Q: How can a small protein grip a site where oily side chains are spread over helices and loops, around a strand whose backbone needs hydrogen-bond partners? That is the problem on bacterial ribosome-binding factor A.

The target sequence: MSQLRVEKVQELMKQEISKIILRELKDPRIGFVTVTSVECTGDLREAKIYVSLMGSEQQVKDCWAGLQSSLGFIRREIGKRIRLRFTPELSFVVDKSLDYSAHIQELLLKIEAEDKAKNDSTESTEIEDDKKEEH

The starting minibinder, 93 residues long: GYLIAPIAKKDGIYLFLRYDPEKDTFELLLVAAENAEKAESQKSVKDEFSTIEAPPIKSKDGKRYRATATIMRRQDEKGNWLIGVVIPEIVEQ

Predicted complex (target, then binder):
Amino acid sequence: MSQLRVEKVQELMKQEISKIILRELKDPRIGFVTVTSVECTGDLREAKIYVSLMGSEQQVKDCWAGLQSSLGFIRREIGKRIRLRFTPELSFVVDKSLDYSAHIQELLLKIEAEDKAKNDSTESTEIEDDKKEEH
Amino acid sequence: GYLIAPIAKKDGIYLFLRYDPEKDTFELLLVAAENAEKAESQKSVKDEFSTIEAPPIKSKDGKRYRATATIMRRQDEKGNWLIGVVIPEIVEQ
Repeated sequence: MSQLRVEKVQELMKQEISKIILRELKDPRIGFVTVTSVECTGDLREAKIYVSLMGSEQQVKDCWAGLQSSLGFIRREIGKRIRLRFTPELSFVVDKSLDYSAHIQELLLKIEAEDKAKNDSTESTEIEDDKKEEH
Repeated sequence: GYLIAPIAKKDGIYLFLRYDPEKDTFELLLVAAENAEKAESQKSVKDEFSTIEAPPIKSKDGKRYRATATIMRRQDEKGNWLIGVVIPEIVEQ
């Protein structure tokens, strides 16, 4: 396969897999998913679906399990939507290229702390009677 | 608390998505590792489809980058927001 054709298939799969995850999967464990890329072997027999998952530690763990259990369904849907000689075997991979340094993590924590300080300082305690004592 | 995840990276520039589940609001953080600069944009996502744009950031080498994220969501039969799909893009200007 030409490099250009493989790249076109990878981009098409990225788009279609994102639509399938959004609209066709019914597993409630699946939360926020970013499909960052799809990498196919040159013969298009295997495809890795790189993802980034957002959530609490438990939510990410549950989402990962839901995605894994959905691979067969996603593969069948891809076979219907993309004309290929063979529908690739699919696997999910956490996108490690997005890993970031401790310095960036410290910056993100500072931004979060600054935002919490702003929200707390704009929170007001009203001395309106929210307790109604009626008798 | 916020939930946060990296959703894209290009030329040392990271794009993070940050979500506040209490307010149901999203923010983009565009961060350059070398100079610790950030850009922010915030949008409440109440539709199945929303696009958020971060203001441009300038990297150390003088190149300018902008970023967008399209967030797509659906509700279950009880009206709870479930699956969210994010389509990020970082573009050198």

A: The starting design hydrogen-bonds its backbone to target Val33 and Ser52, and covers target Leu22, Phe32, Met54, Tyr100 and Leu108. Every structure and outcome here is computed, with nothing measured experimentally.

Q: The first variant mutates the binder at F16Y/K38I/V85S. Phe16 rests against target Tyr100, Ile104 and Leu108, Lys38 against target Ile111, and Val85 against target Ser18, Ile21 and Leu22. What happens?

A: Predicted affinity decreases. Ile38 adds target Leu107, but Tyr16 keeps only target Ile104, and Ser85 hardly reaches its neighbours. Added polarity probably suits these oily patches poorly, though the mutations cannot be judged separately.

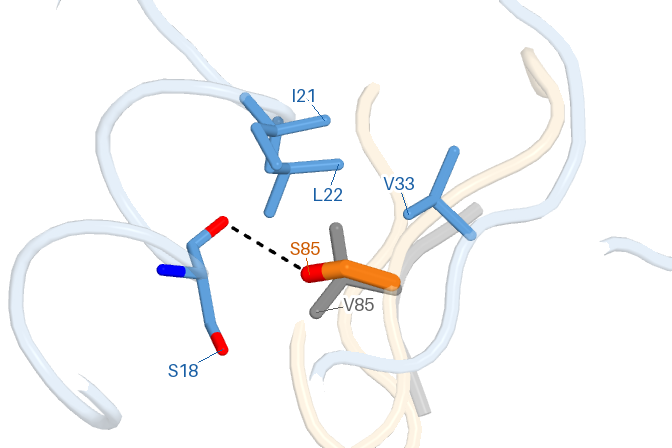
V85S beside target Ser18, Ile21 and Leu22, with the old side chain gray, the new one orange and target residues blue. Each close-up shows one of several predicted models, with close polar atoms joined by dashes; the text follows the consensus of the predictions, so the two can differ.

Q: What about Y14L/A33V/M72W? Tyr14 touches target Tyr100 and hydrogen-bonds to the target's Asp99 backbone, Ala33 grazes target His103 and Ile104, and Met72 meets target Leu22.

A: Predicted affinity is about the same, so the start remains the running best. Leu14 lacks the hydroxyl for that bond, but it and Trp72 keep their packing partners, which may suffice. Val33 remains peripheral.

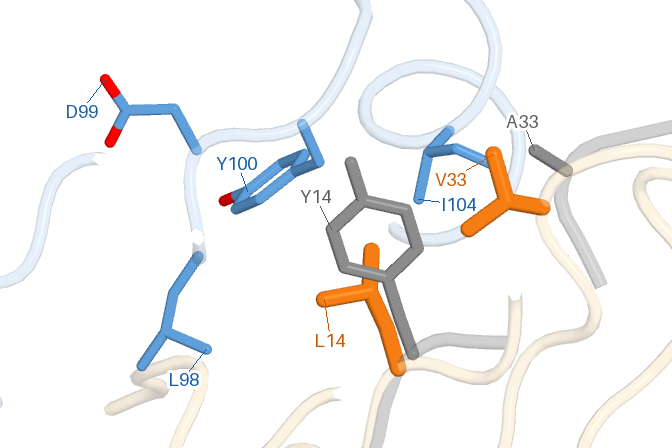
Y14L/A33V near target Asp99, Tyr100 and Ile104.

Q: And K23H/A33W/V85Y? Lys23 has no stable partner, Ala33 sits at the rim, and Val85 lies on the target helix carrying Leu22.

A: The model finds this about equally likely to bind, and it is not kept. Tyr85 hydrogen-bonds to target Ser18 and spreads onto the adjacent strand, while Trp33 engages target His103. Large rings seem tolerated here, but extra contacts need not bring a gain.

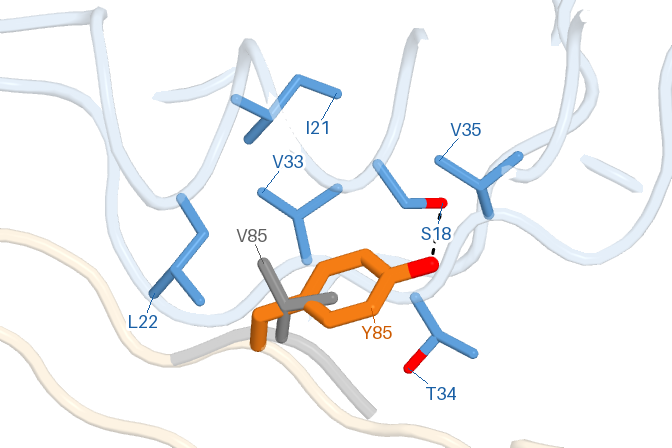
V85Y among target Ser18, Leu22, Val33, Thr34 and Val35.

Q: In I7Y/A8L/R74L, Ile7 starts against target Thr34, Ala8 skims target Leu98, and Arg74 hydrogen-bonds to the backbone of target Leu22 and Leu25. How does it fare?

A: It is far less likely to bind, by the model, which cannot place it reliably. Leucine cannot replace arginine's hydrogen bonds, and the larger strand residues may crowd the interface, but both explanations are conjecture.

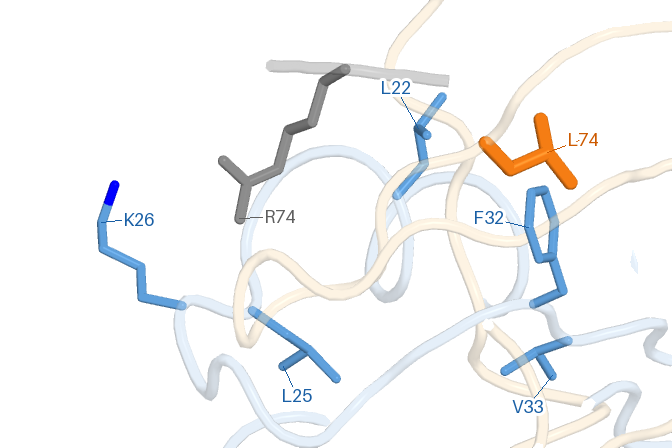
R74L laid onto the earlier pose, near target Leu22, Leu25 and Lys26.

Q: Next is P6W/A8Y/E27R. Pro6 lies against target Leu98 and Tyr100, its backbone bonded to target Ser52. Ala8 is marginal, and Glu27 faces the like charge of target Asp115.

A: Predicted affinity decreases sharply. Trp6 keeps the backbone bond, but the binder shifts, and its Tyr14 and Phe16 lose target Tyr100. Tyr8 and Arg27 make little or no contact. Added bulk may outweigh any relief of charge repulsion.

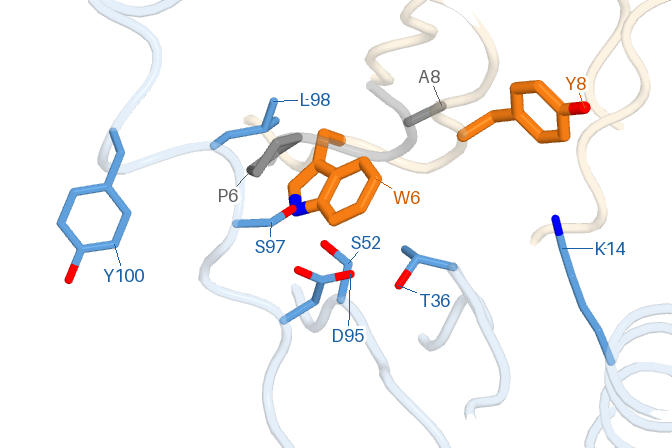
P6W/A8Y with target Thr36, Ser52, Leu98 and Tyr100.

Q: What does V31S/R74K/G84F do? Val31 brushes target Leu107, Arg74 holds the target backbone, and Gly84 pairs backbone to backbone with target Val33.

A: Binding becomes much less likely in the model, and no dependable structure emerges. Lysine may not reproduce arginine's hydrogen-bond geometry, and phenylalanine may not fit where glycine does.

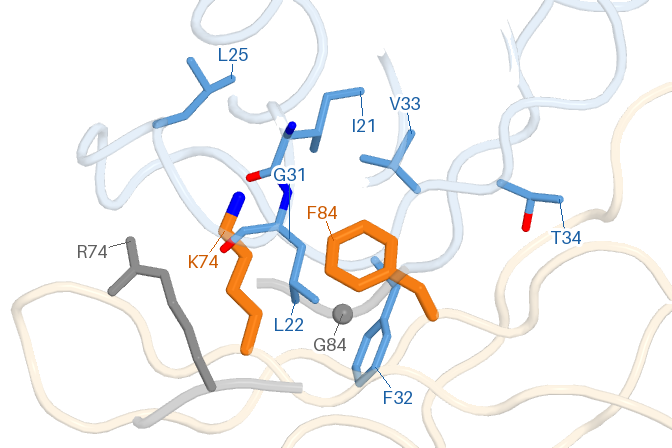
R74K/G84F superimposed on the earlier pose, beside target Leu22, Leu25 and Val33.

Q: Consider A8I/L17I/R18E. Ala8 is just within reach of target Leu98, Leu17 touches target Met54, and Arg18 forms a salt bridge with target Asp115.

A: There is a large decrease in predicted affinity. The binder moves, none of the new residues holds a contact, and binder Pro6 loses its bond to target Ser52. Placing an acid near target Asp115 plausibly contributes, as may the altered branching at position 17.

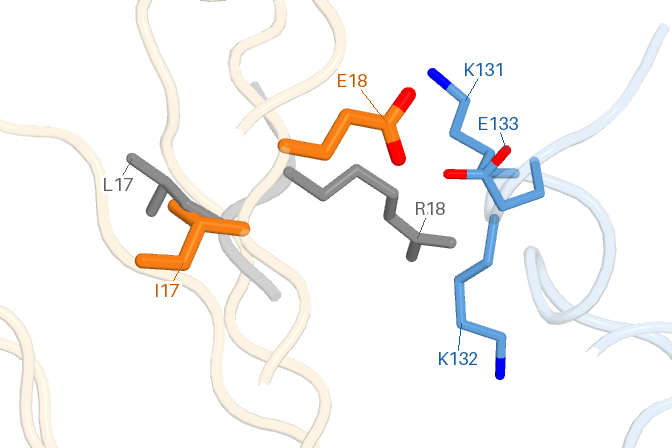
R18E/L17I, with the old binder laid onto the new pose, near target Lys131, Lys132 and Glu133.

Q: How about I7L/F16M/R73E? Ile7 meets target Thr34, Phe16 spans target Tyr100, Ile104 and Leu108, and Arg73 leans on target Phe32.

A: By the model, this is less likely to bind. Leu7 keeps its partner, but Met16 misses target Ile104, Glu73 disengages, and binder Gly84 loses its backbone bond. A flexible methionine may cover the patch less well than a flat ring.

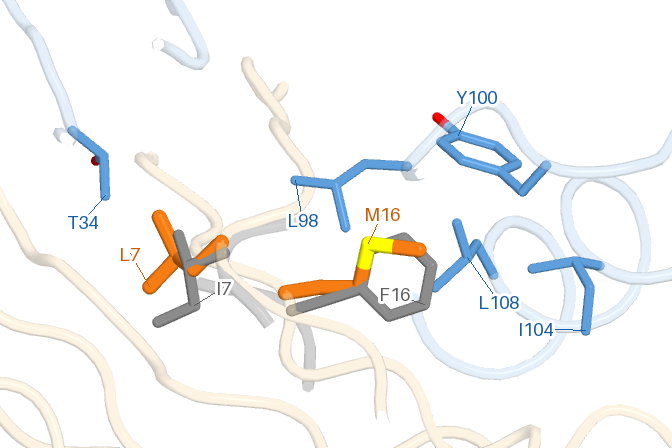
F16M/I7L with target Thr34, Tyr100, Ile104 and Leu108.

Q: G1T/I4W/R74L changes the free Gly1, the Ile4 that touches target Leu108, and Arg74 with its bonds to the target backbone. What follows?

A: Predicted affinity decreases. Trp4 still reaches target Leu108, while Leu74 touches target Leu22 without hydrogen bonding. The binder shifts, and its Leu3 leaves target Met54 and Gly55. Either the lost bonds or tryptophan's bulk could be responsible.

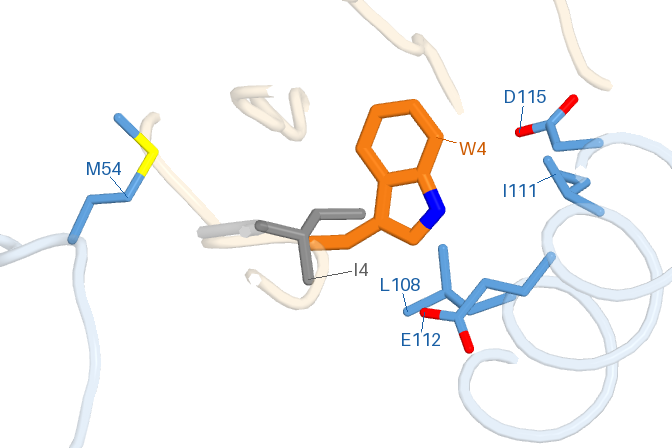
I4W near target Met54, Leu108 and Ile111.

Q: And P55T/I57T/I83P? Pro55 and Ile57 have no lasting target contact, while Ile83 touches target Ile21, Leu22 and Ile30.

A: Predicted affinity increases, and this becomes the running best. Pro83 lies against target Gly31 and Phe32, and binder Tyr14 gains target Leu98. Proline may steady the loop leading into the backbone pairing, though the threonines could help indirectly without touching the target.

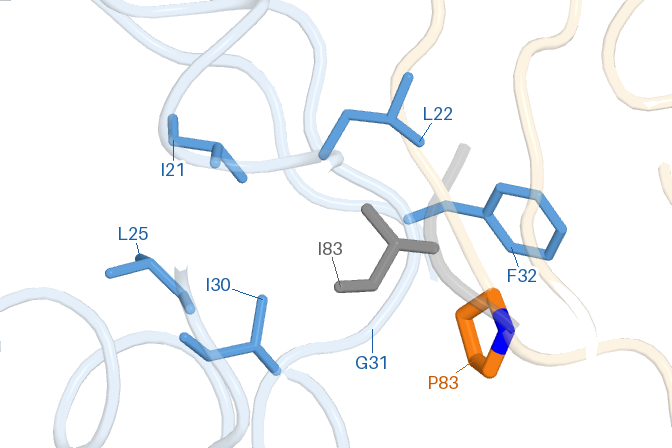
I83P among target Ile21, Leu22, Gly31 and Phe32.

Q: From that design comes K38H/P83F/G84L. Lys38 now forms a salt bridge with target Asp115, Pro83 covers target Gly31 and Phe32, and Gly84 bonds to target Val33.

A: The model makes it much less likely to bind. His38 trades the bridge for contact with target Ile111. Binder Phe83 and Val85 now bond to target Val33, while Leu84 only packs, suggesting that bulky residues force a less favorable backbone arrangement.

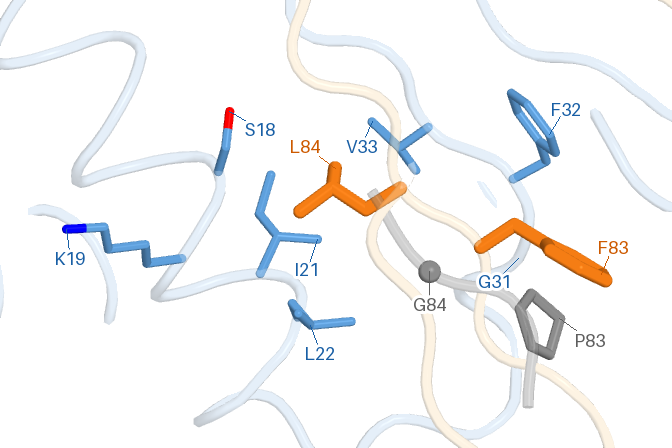
G84L/P83F beside target Ser18, Leu22, Phe32 and Val33.

Q: What of K9I/R18L/A33I? Lys9 grazes target Ser97 and Leu98, Arg18 pairs with target Asp115, and Ala33's backbone now hydrogen-bonds to target His103.

A: A decrease in predicted affinity follows. Ile9 settles on target Leu98, but the salt bridge and hydrogen bond both disappear. The added oily contact apparently does not repay those losses.

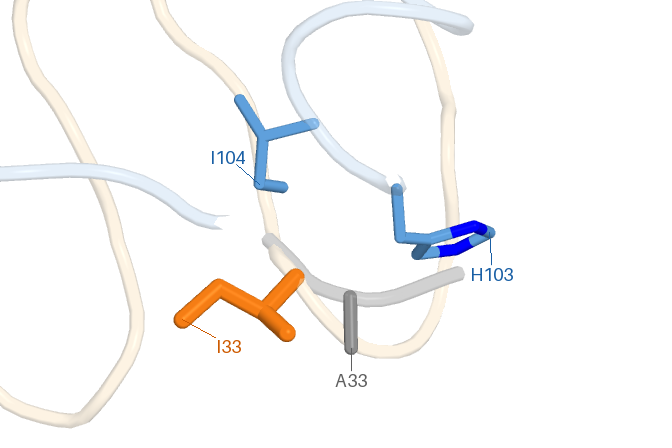
A33I next to target His103 and Ile104.

Q: Then I7V/R18K/R73Q, where the old residues contact target Thr34, Asp115 and Phe32, respectively?

A: Predicted affinity is essentially unchanged, and the running best stays. Val7 and Gln73 make only glancing contact, but Lys18 bridges to target Glu112 and binder Ile71 picks up target Phe32. These replacements may compensate, with either positive residue serving at position 18.

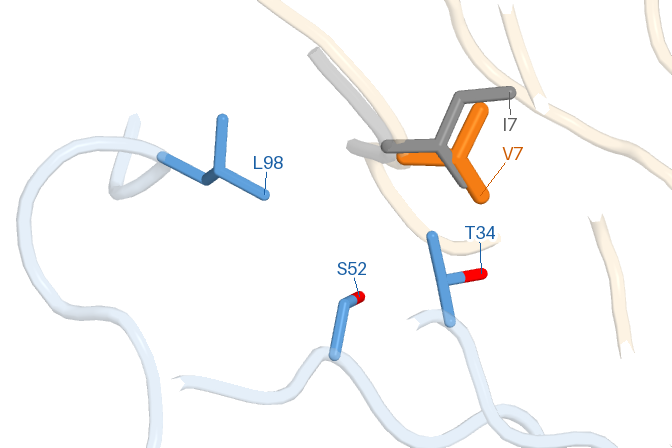
I7V with target Thr34, Ser52 and Leu98.

Q: A33V/K38M/E48W alters Ala33, bonded to target His103, along with Lys38 and Glu48, which form salt bridges with target Asp115 and Arg23. What is predicted?

A: It is far less likely to bind, by the model, and its placement is too uncertain to read contacts. Removing both charged partners is a plausible cause, particularly as A33V appears in an earlier, neutral variant.

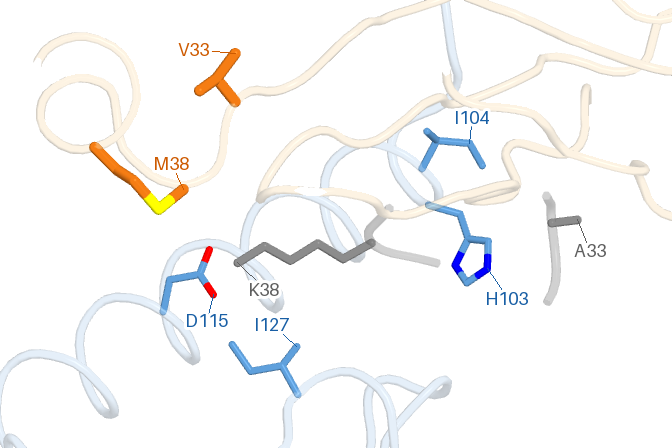
A33V/K38M laid onto the earlier pose, near target His103, Ile104 and Asp115.

Q: How does L3Q/A32P/K58A compare? Leu3 lies on target Met54 and Gly55, Ala32 skims target Ile104 and Leu107, and Lys58 has no regular partner.

A: It is more likely to bind, by the model, and becomes the running best. Gln3 retains leucine's contacts and adds a hydrogen bond to target Gln59, while Pro32 rests on target Ile104. Binder Phe49 gains target Leu22 and Arg23. Together these may outweigh the polar contacts lost at binder Ala33 and Lys38.

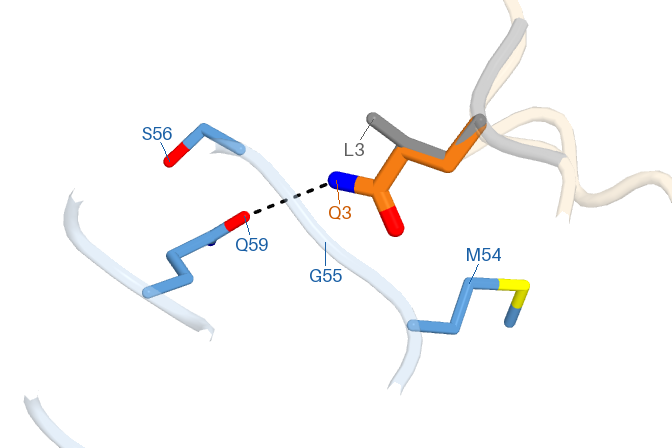
L3Q beside target Met54, Gly55 and Gln59.

Q: Building on that, what about A39S/T55P/R64T? None of the old residues consistently touches the target.

A: Predicted affinity decreases. The new residues make no steady contact either. Binder Phe49 loses its partners while other contacts appear, so the interface offers no clear explanation.

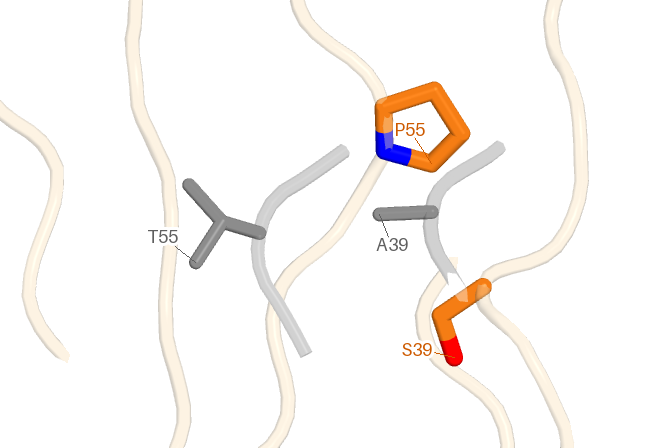
A39S/T55P, with the old binder laid onto the new pose and no target residue near enough to draw.

Q: And Q3L/A5D/I7A? Gln3 contacts target Met54, Gly55 and Gln59, Ala5 also meets target Met54, and Ile7 sits on target Thr34.

A: Predicted affinity decreases greatly, with no trustworthy pose. Leucine at position 3 is tolerated in the start, so suspicion falls more on aspartate's charge beside oily target Met54, or on alanine's short reach at position 7.

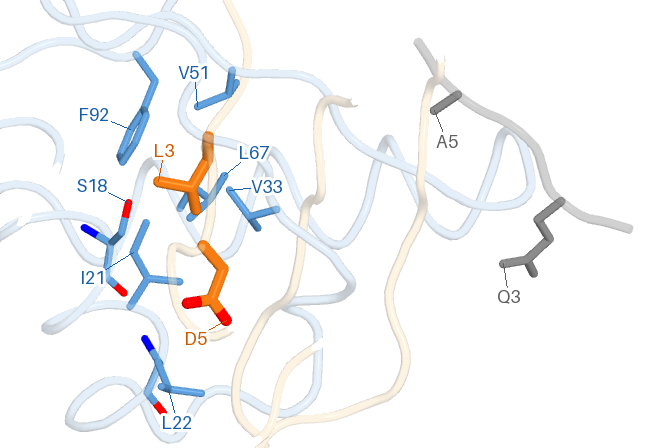
Q3L/A5D laid onto the earlier pose, with target Ser18, Ile21, Leu22 and Val33.

Q: Which design is best overall?

A: The one combining P55T/I57T/I83P with L3Q/A32P/K58A. Its predicted affinity is far above the start's, and its interface is modelled confidently, though no single mutation can take the credit.

Its sequence: GYQIAPIAKKDGIYLFLRYDPEKDTFELLLVPAENAEKAESQKSVKDEFSTIEATPTASKDGKRYRATATIMRRQDEKGNWLPGVVIPEIVEQ

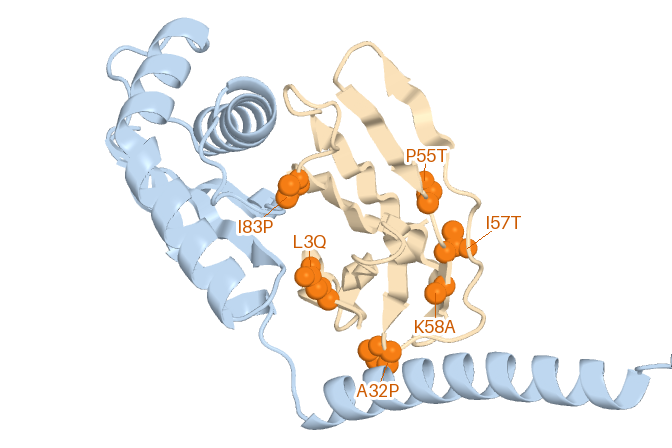
The final complex, with the target pale blue, the binder pale orange and side chains that differ from the start as orange spheres.

Q: What does this target want from a binder?

A: The predictions favor backbone hydrogen bonds surrounded by closely fitted nonpolar side chains. Binder Gly84 and Val86 pair with target Val33, with Pro83 alongside, and binder Pro6 bonds to target Ser52. Binder Val85 covers target Ile21 and Leu22, and tyrosine also seems acceptable there. Binder Ala5, Leu17 and Tyr19 surround target Met54, while binder Ile4, Phe16 and Pro32 cover the target patch of Tyr100, Ile104 and Leu108.

Among polar residues, they favor binder Gln3 reaching target Gln59, binder Arg74 holding the target backbone, and a positive charge at binder position 18 facing target Asp115 or Glu112. With the caution that mutations always come in groups, they disfavor bulk at binder positions 6 and 84, acids at 5 and 18, serine at 85, and replacing Arg74.